Student: The target is a cysteine-rich CPCC domain-containing protein from Micromonosporaceae.

Target sequence: MPIGECHGRLASVIEQSLDCCPCCAYRTGCTTCPVCFWTDDGQRDADAGAVAGGPNGDISLSDAQLNFAIYGASHPRYVDVVRPPRSDELP

Starting minibinder sequence: QRFKFLNGLSSKERRILKRELKKEMRKMMREIDKIIFSLSKKEVRMMKGMIMSMVQDMNDLIRAA

In silico complex, binder last:
Amino acid sequence: MPIGECHGRLASVIEQSLDCCPCCAYRTGCTTCPVCFWTDDGQRDADAGAVAGGPNGDISLSDAQLNFAIYGASHPRYVDVVRPPRSDELP
Amino acid sequence: QRFKFLNGLSSKERRILKRELKKEMRKMMREIDKIIFSLSKKEVRMMKGMIMSMVQDMNDLIRAA
């Protein structure tokens, strides 16, 4: 009988030490992510709806994640500055 | 070797510096945002290299500290 827990073992085997950007999920490990231009303000999934009012202005992490899915950057204003992820930044 | 001045700092001093650099990064990003907001798309593309270099240099310094 196959084990329904392959996901947990697989995640454990491929786990990396690189910090993932909370906005775009690429392994950029930066204070300001070069792929999406989200600046790390400590927000994570648990408080993603909060607007911190810092370098990301009036958008929450949830807003930025949606912007990345739609535009390719944490805010539309950054679409011409950001770069694609490198191969070593892929999840 | 890129940031030689870091070699003279204790672990505690590096942690303090890293915290202060993150504050400076946040200030810098607010200024970059104001600049980008004032520019056309063409102008942003022309400044992309300089903007990205500023961001990545600070990212690198924070990581090294």
């Amino acid at each position: 009988m196959p084990i329904g827990e392959c996901h947990g073992r697989l995640a454990s085997v491929i786990e990396q030490s690189l910090d993932c950007c909370p906005c775009c999920a690429y392994r950029t490990g930066c204070t300001t992510c070069p792929v999406c231009f989200w600046t790390d303000d400590g927000q994570r999934d648990a408080d993603a709806g909060a607007v911190a009012g810092g370098p990301n202005g009036d958008i929450s992490l949830s807003d930025a994640q949606l912007n990345f899915a739609i535009y390719g950057a944490s805010h539309p204003r950054y679409v011409d500055v950001v770069r694609p992820p490198r191969s070593d930044e892929l999840p | 070797q890129r940031f030689k001045f870091l070699n003279g700092l204790s672990s505690k001093e590096r942690r303090i510096l890293k915290r202060e650099l993150k504050k400076e990064m946040r200030k810098m990003m607010r200024e970059i945002d104001k600049i980008i907001f004032s520019l056309s798309k063409k102008e942003v593309r022309m400044m992309k290299g300089m903007i990205m270099s500023m961001v990545q240099d600070m990212n690198d310094l924070i990581r090294a500290a």

All structures and binding changes here are computed predictions, not laboratory measurements.

Is predicted binding gained or reduced with the binder replacement R63I?

Tutor: Reduced. R63, on the binder's third helix, hydrogen-bonds to the backbone of target T28 and G29. Isoleucine's side chain cannot make such bonds and only grazes target G29 and C30. Binder V44, Q56 and I62 also lose packing, which may add to the cost. The starting design remains our baseline.

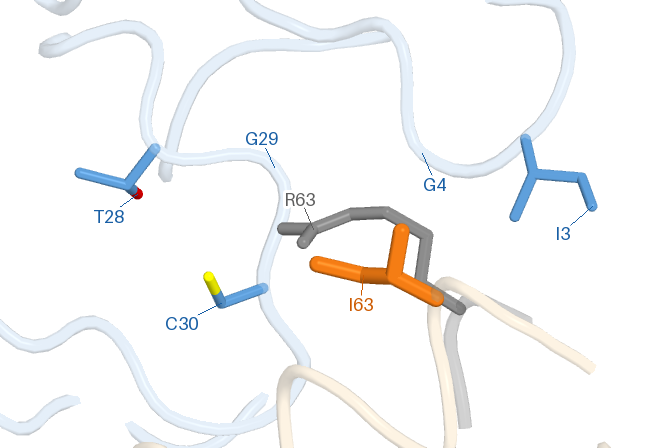
R63I beside target I3, G4, T28, G29 and C30, with the old side chain gray, the new one orange and target residues blue. These views use one predicted model apiece and draw its polar contacts as dashes; only those that persist from model to model count as bonds in the text.

Student: Which word fits the N59F mutant's modelled binding, stronger or weaker?

Tutor: Weaker, by a lot. Binder N59, also on helix 3, rests against target C30 and hydrogen-bonds to the backbone of T31 and T32. With phenylalanine, the binder has no reliable predicted placement. A bulky ring without hydrogen-bonding groups probably suits this stretch of backbone poorly. The baseline stands.

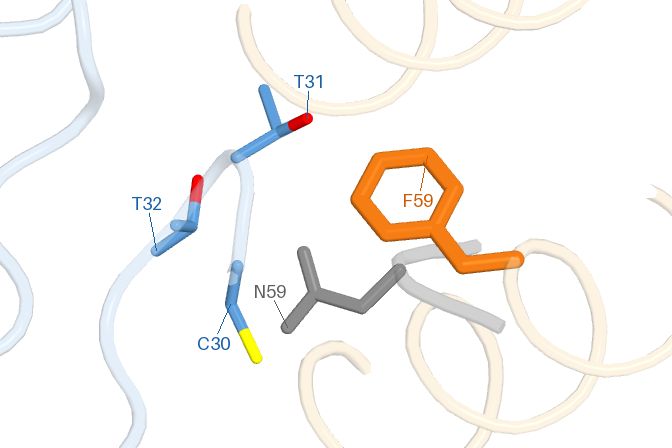
N59F overlaid on the baseline pose, with target C30, T31 and T32.

Student: In which direction do D33I and V55H together push predicted binding?

Tutor: Sharply downward, so both are dropped. On helix 2, binder D33 forms a salt bridge with target R77 and a hydrogen bond with Y78. On helix 3, binder V55 nestles against target T32 and F37. The mutant's pose is uncertain. Removing the charge pair or crowding a polar ring into valine's space could be responsible, but their effects cannot be separated here.

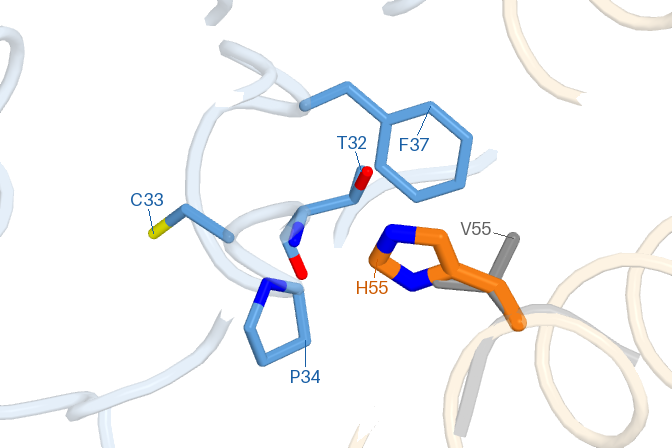
V55H overlaid on the baseline pose, with target T32, C33, P34 and F37.

Student: Do R26Y, R30Y and N59D give better predicted affinity than the baseline has?

Tutor: Yes, better predicted affinity. On helix 2, binder Y26 keeps arginine's contact with target P55 and its hydrogen bond to the D40 backbone, while adding packing against T39. Binder Y30 gives up arginine's contacts with target G54 and P55. Binder D59 preserves asparagine's interactions and adds packing and hydrogen bonding with target T31. No single replacement can take the credit, and all three enter the new baseline.

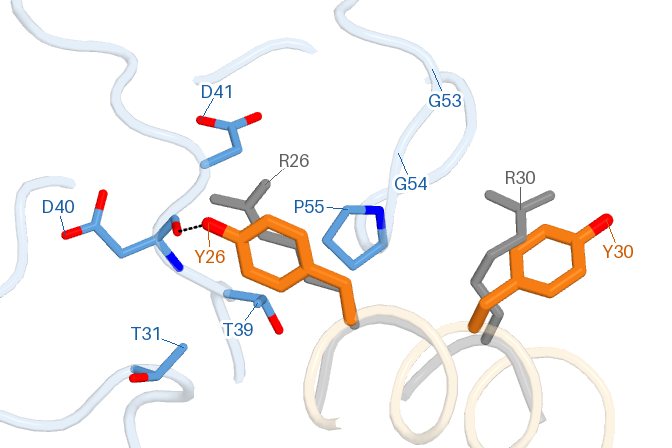
R26Y and R30Y with target T31, T39, D40, D41, G53, G54 and P55.

Student: Is the Y30R mutant expected to hold the target more tightly?

Tutor: Seemingly yes. Binder Y30 has no consistent partner, whereas the restored arginine lies against target P55 and hydrogen-bonds to the G53 backbone. A long, flexible hydrogen-bond donor probably reaches this loop better than a stiff ring. R30 joins the baseline, a reminder that a favorable combination can hide an unfavorable replacement.

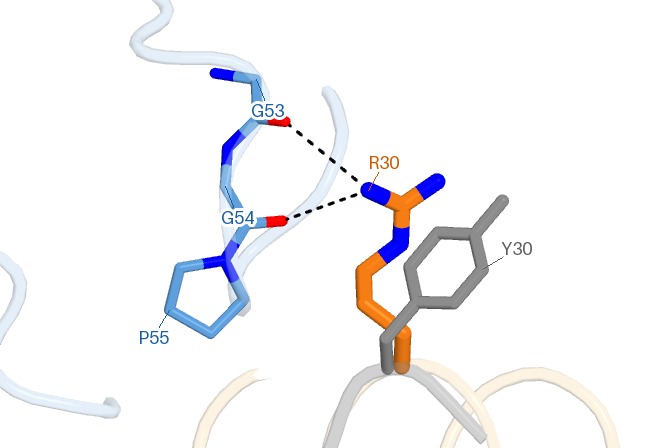
Y30R with target G53, G54 and P55.

Student: Is computed binding gained or reduced with M25H?

Tutor: Neither; it's essentially unchanged. Binder M25, on helix 2, leans on target T31 and T32. Histidine still meets T31 but hydrogen-bonds to T32, while binder V55 loses contact with target F37. Threonine offers both a methyl and a hydroxyl, which may explain why either side chain serves. The baseline keeps M25.

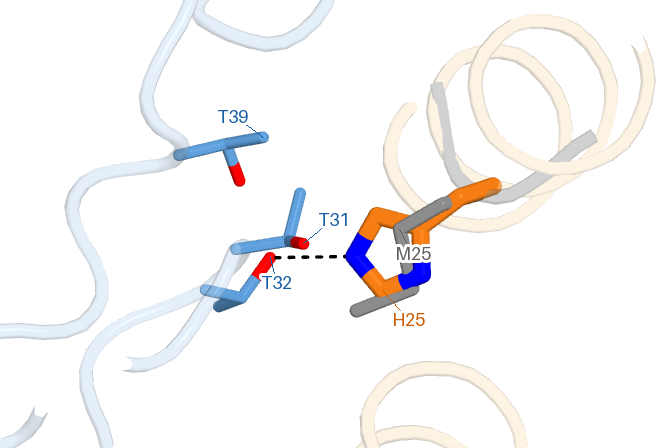
M25H with target T31, T32 and T39.

Student: Pick the word for the K48Y mutant's predicted binding: stronger or weaker?

Tutor: Much weaker. Binder K48, on helix 3, lies against target V81, and the tyrosine mutant yields no dependable arrangement of the complex. Perhaps the rigid ring cannot fit where a slender lysine does, though there are no trustworthy new contacts to confirm that. K48 stays.

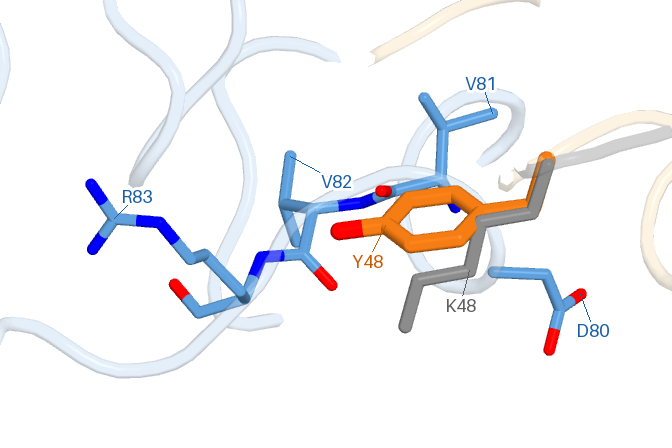
K48Y overlaid on the baseline pose, with target D80, V81, V82 and R83.

Student: Which way do the binder replacements F37M and D59N push modelled binding?

Tutor: Upward. Binder position 37, on helix 2, only brushes target R77 as either phenylalanine or methionine. Binder N59 keeps the backbone bonds to target T31 and T32 but gives up aspartate's extra T31 contacts. Elsewhere, binder D33, I51 and M52 gain packing on target R77, F37 and V82 respectively, while binder I32, I36 and V44 lose some. These contacts do not clearly explain the gain or assign it to either replacement. Both go into the baseline.

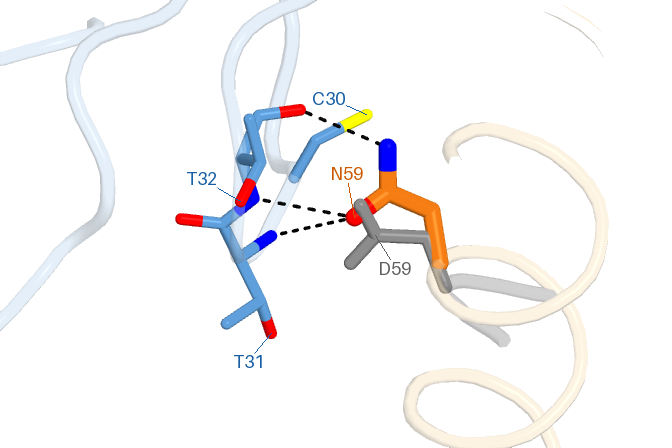
D59N with target C30, T31 and T32.

Student: Do R45H and I51L give this binder better expected affinity than the baseline?

Tutor: No, about equal in the prediction. Both sit on helix 3. Binder H45 still touches target D80, with a hydrogen bond in place of arginine's salt bridge. Binder L51 retains isoleucine's contact with target V81 but loses target F37. Each preserves part of the old role, which may be enough. Neither is carried forward.

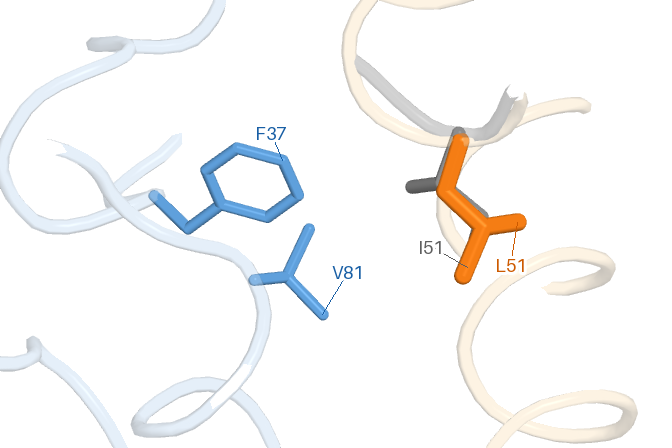
I51L with target F37 and V81.

Student: Is a mutant with Y26F and Q56E predicted to hold on more tightly?

Tutor: Seemingly not; its modelled grip stays similar. Lacking the hydroxyl, binder F26 loses the bond to the target's D40 backbone, but still meets T39 and P55 and adds D41. On helix 3, binder E56 keeps glutamine's contact with target P34 and gains salt bridges to R83 and R86. Binder I51 and M52 slip off target F37, so gains and losses may cancel. The baseline is unchanged.

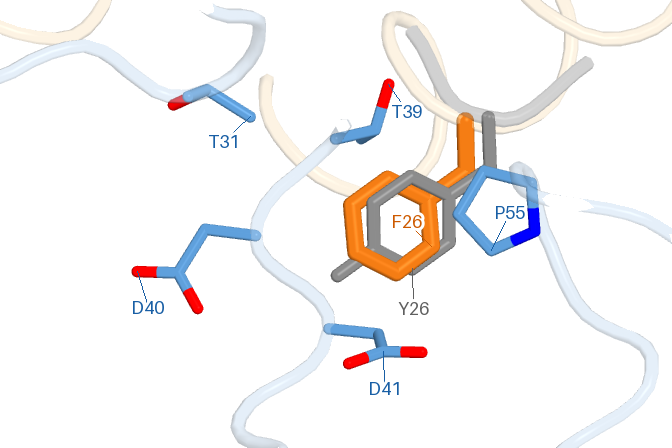
Y26F with target T31, T39, D40, D41 and P55.

Student: Is predicted binding gained or reduced with M25Y, M52L and R63L?

Tutor: Greatly reduced. Binder M52, on helix 3, spans target P34, F37, V82 and R83, whereas the shorter, branched leucine only skims target F37 and V81. Binder L63 forfeits arginine's backbone bonds to target T28 and G29 and finds no stable partner. Binder Y25 stays against target T31 and exchanges T32 packing for a hydrogen bond. The losses at 52 and 63 are plausible causes, though neither is isolated. None of the replacements is kept.

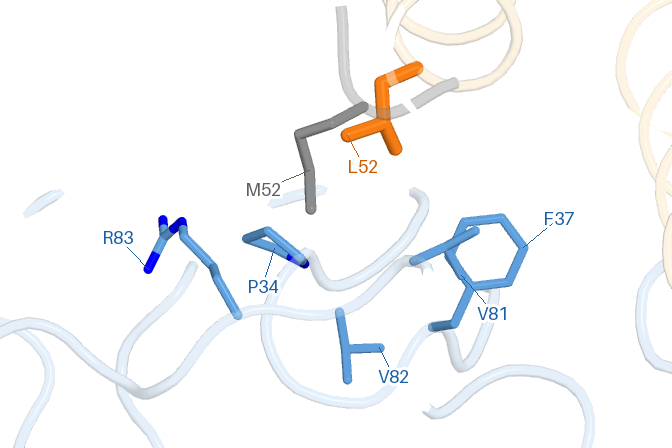
M52L with target P34, F37, V81, V82 and R83.

Student: On the present baseline, is the M25H mutant's computed binding stronger or weaker?

Tutor: Neither; about equal. Histidine again keeps target T31 and swaps methionine's T32 packing for a hydrogen bond. Binder I32 and I36 pick up target F37, while binder M52 loses target V82 and R83. The exchange thus looks tolerable in both backgrounds, but M25 remains.

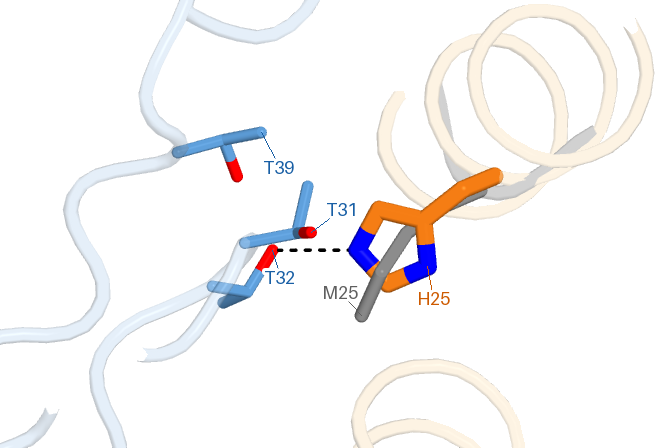
M25H beside target T31, T32 and T39.

Student: In which direction does V55A push predicted binding?

Tutor: Downward. Binder V55 fills the space against target T32 and F37, while alanine makes no lasting contact with the target. Its lone methyl group is probably too short to reach, leaving a gap in the nonpolar packing. The baseline keeps valine.

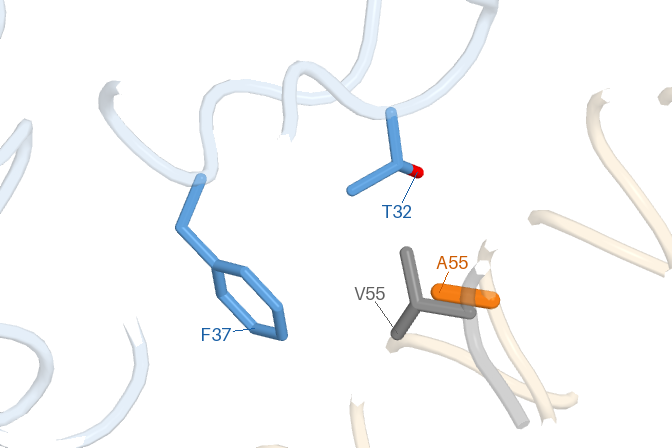
V55A with target T32 and F37.

Student: Do K41Q, K48E and N59A give better modelled affinity than the baseline has?

Tutor: No, far poorer modelled affinity. In the baseline's helix 3, K41 forms a salt bridge with target D80, K48 touches target V81 and bonds to the V82 backbone, and N59 bonds to the backbone of target T31 and T32. The mutant cannot be placed with confidence. Removing positive charges and adding a negative one near target D80 could hurt, as could deleting the binder's amide at 59. The blame cannot be divided, and all three are discarded.

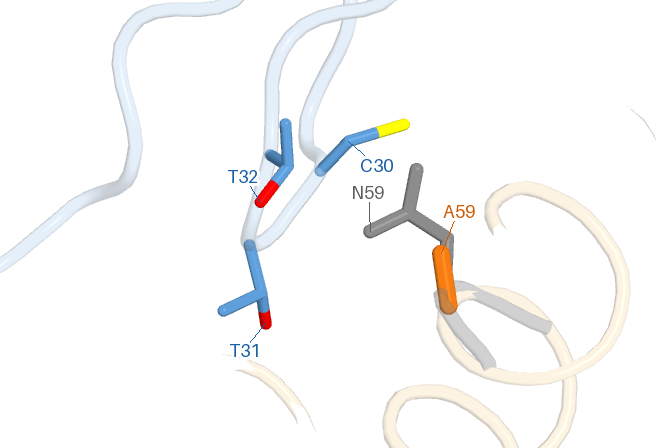
N59A overlaid on the baseline pose, with target C30, T31 and T32.

Student: Is the K48V mutant expected to grip the target more tightly?

Tutor: Seemingly not; its predicted grip stays similar. Valine preserves the packing against target V81 but loses lysine's bond to the V82 backbone. That suggests neither the bond nor the positive charge is essential, and fits the idea that tyrosine's trouble here is bulk. The baseline retains K48.

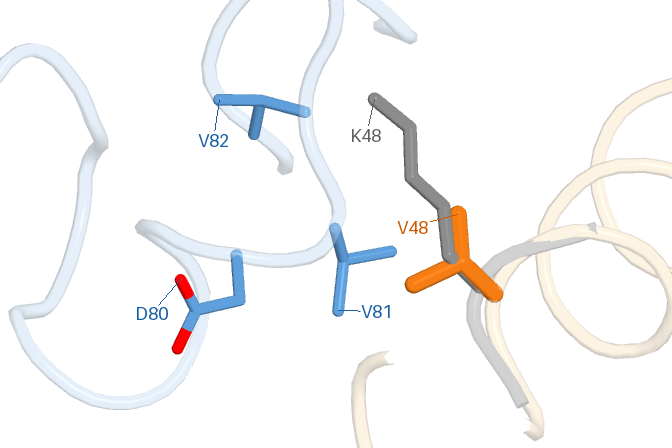
K48V with target D80, V81 and V82.

Student: Is computed binding gained or reduced with V44I, M52R and R63Y?

Tutor: Neither; it's about the same. Binder position 44, on helix 3, hardly reaches target D80 and V81 with either side chain. Binder R52 trades methionine's packing for hydrogen bonds to the backbone of target V81 and V82. Binder Y63 leaves the backbone of target T28 and G29 to rest on H7 and R9. Unlike the leucines at 52 and 63, these residues find new interactions, which may compensate. The baseline stands.

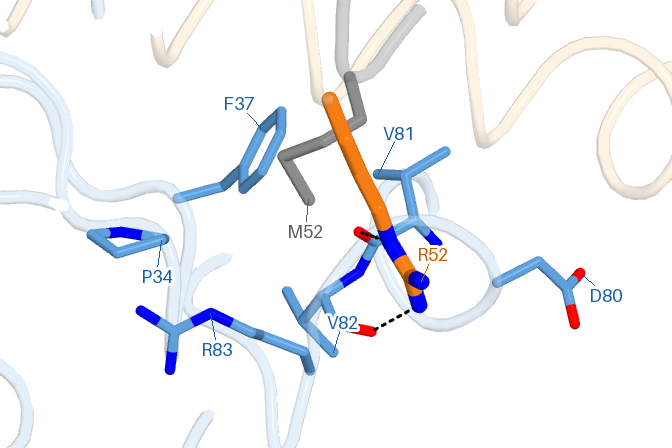
M52R with target P34, F37, D80, V81, V82 and R83.

Student: Which describes the D33M mutant's predicted binding, stronger or weaker?

Tutor: Neither; about equal. Methionine gives up aspartate's salt bridge to target R77 and hydrogen bond to Y78, yet lies against both residues and reaches target H75 too. Broader packing may offset the lost polar interactions. D33 stays in the baseline.

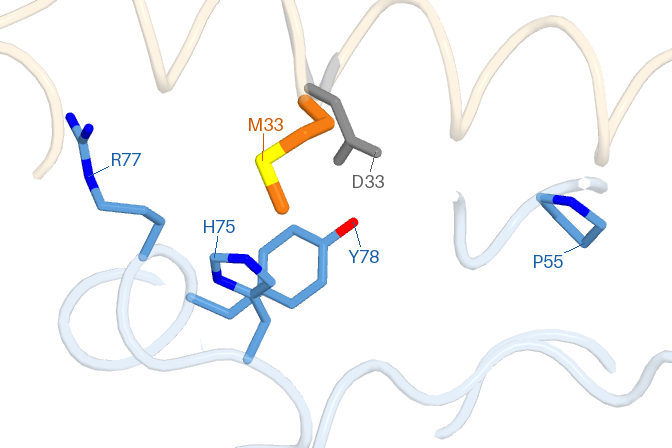
D33M with target P55, H75, R77 and Y78.

Student: Which design ranks best overall?

Tutor: The baseline that emerges from F37M and D59N. Because positions 30 and 59 return to their original residues, it differs from the start only by R26Y and F37M. Its predicted binding is far better than the start's, and its interface is modelled with confidence.

Its sequence is: QRFKFLNGLSSKERRILKRELKKEMYKMMREIDKIIMSLSKKEVRMMKGMIMSMVQDMNDLIRAA

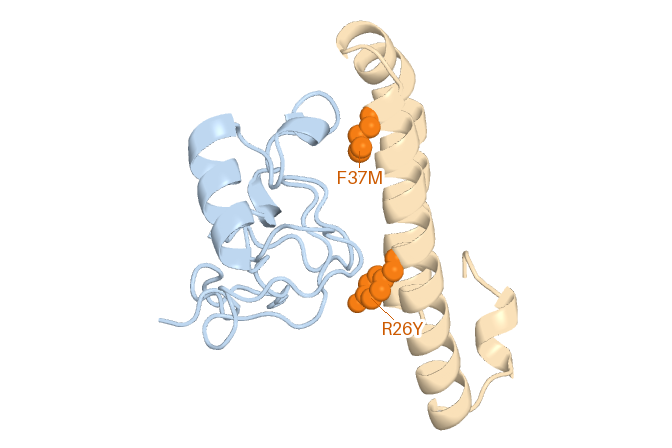
The whole final complex, with the target pale blue, the binder pale orange and the R26Y and F37M side chains as orange spheres.

Student: So what does this target want from a binder?

Tutor: The predictions favor helices 2 and 3 presenting nonpolar side chains to the patch around target F37, with polar groups reaching the backbone of nearby loops. Binder M29, I51, M52 and V55 cover that patch, which includes target T32, P34 and V81. Valine is preferred to alanine at 55, while position 48 accepts lysine or valine against target V81.

For the target loop from T28 to T32, they favor a compact polar residue at binder 59, asparagine or aspartate, and arginine over isoleucine at 63. Near target T39 and P55, the best-ranked designs carry an aromatic ring at binder 26 and arginine at 30. Binder D33 and I36 meet target R77 and Y78, and binder K41 and R45 pair with target D80. There is latitude for histidine at binder 25 and methionine at 33. Binder M37 belongs to the best design, though its slight contact reveals no clear role.

The predictions disfavor phenylalanine at binder 59 and tyrosine at 30 or 48. They also argue against combinations that strip contacts from 52 and 63 without supplying others, or that reverse the charge near target D80 while removing the polar side chain at binder 59.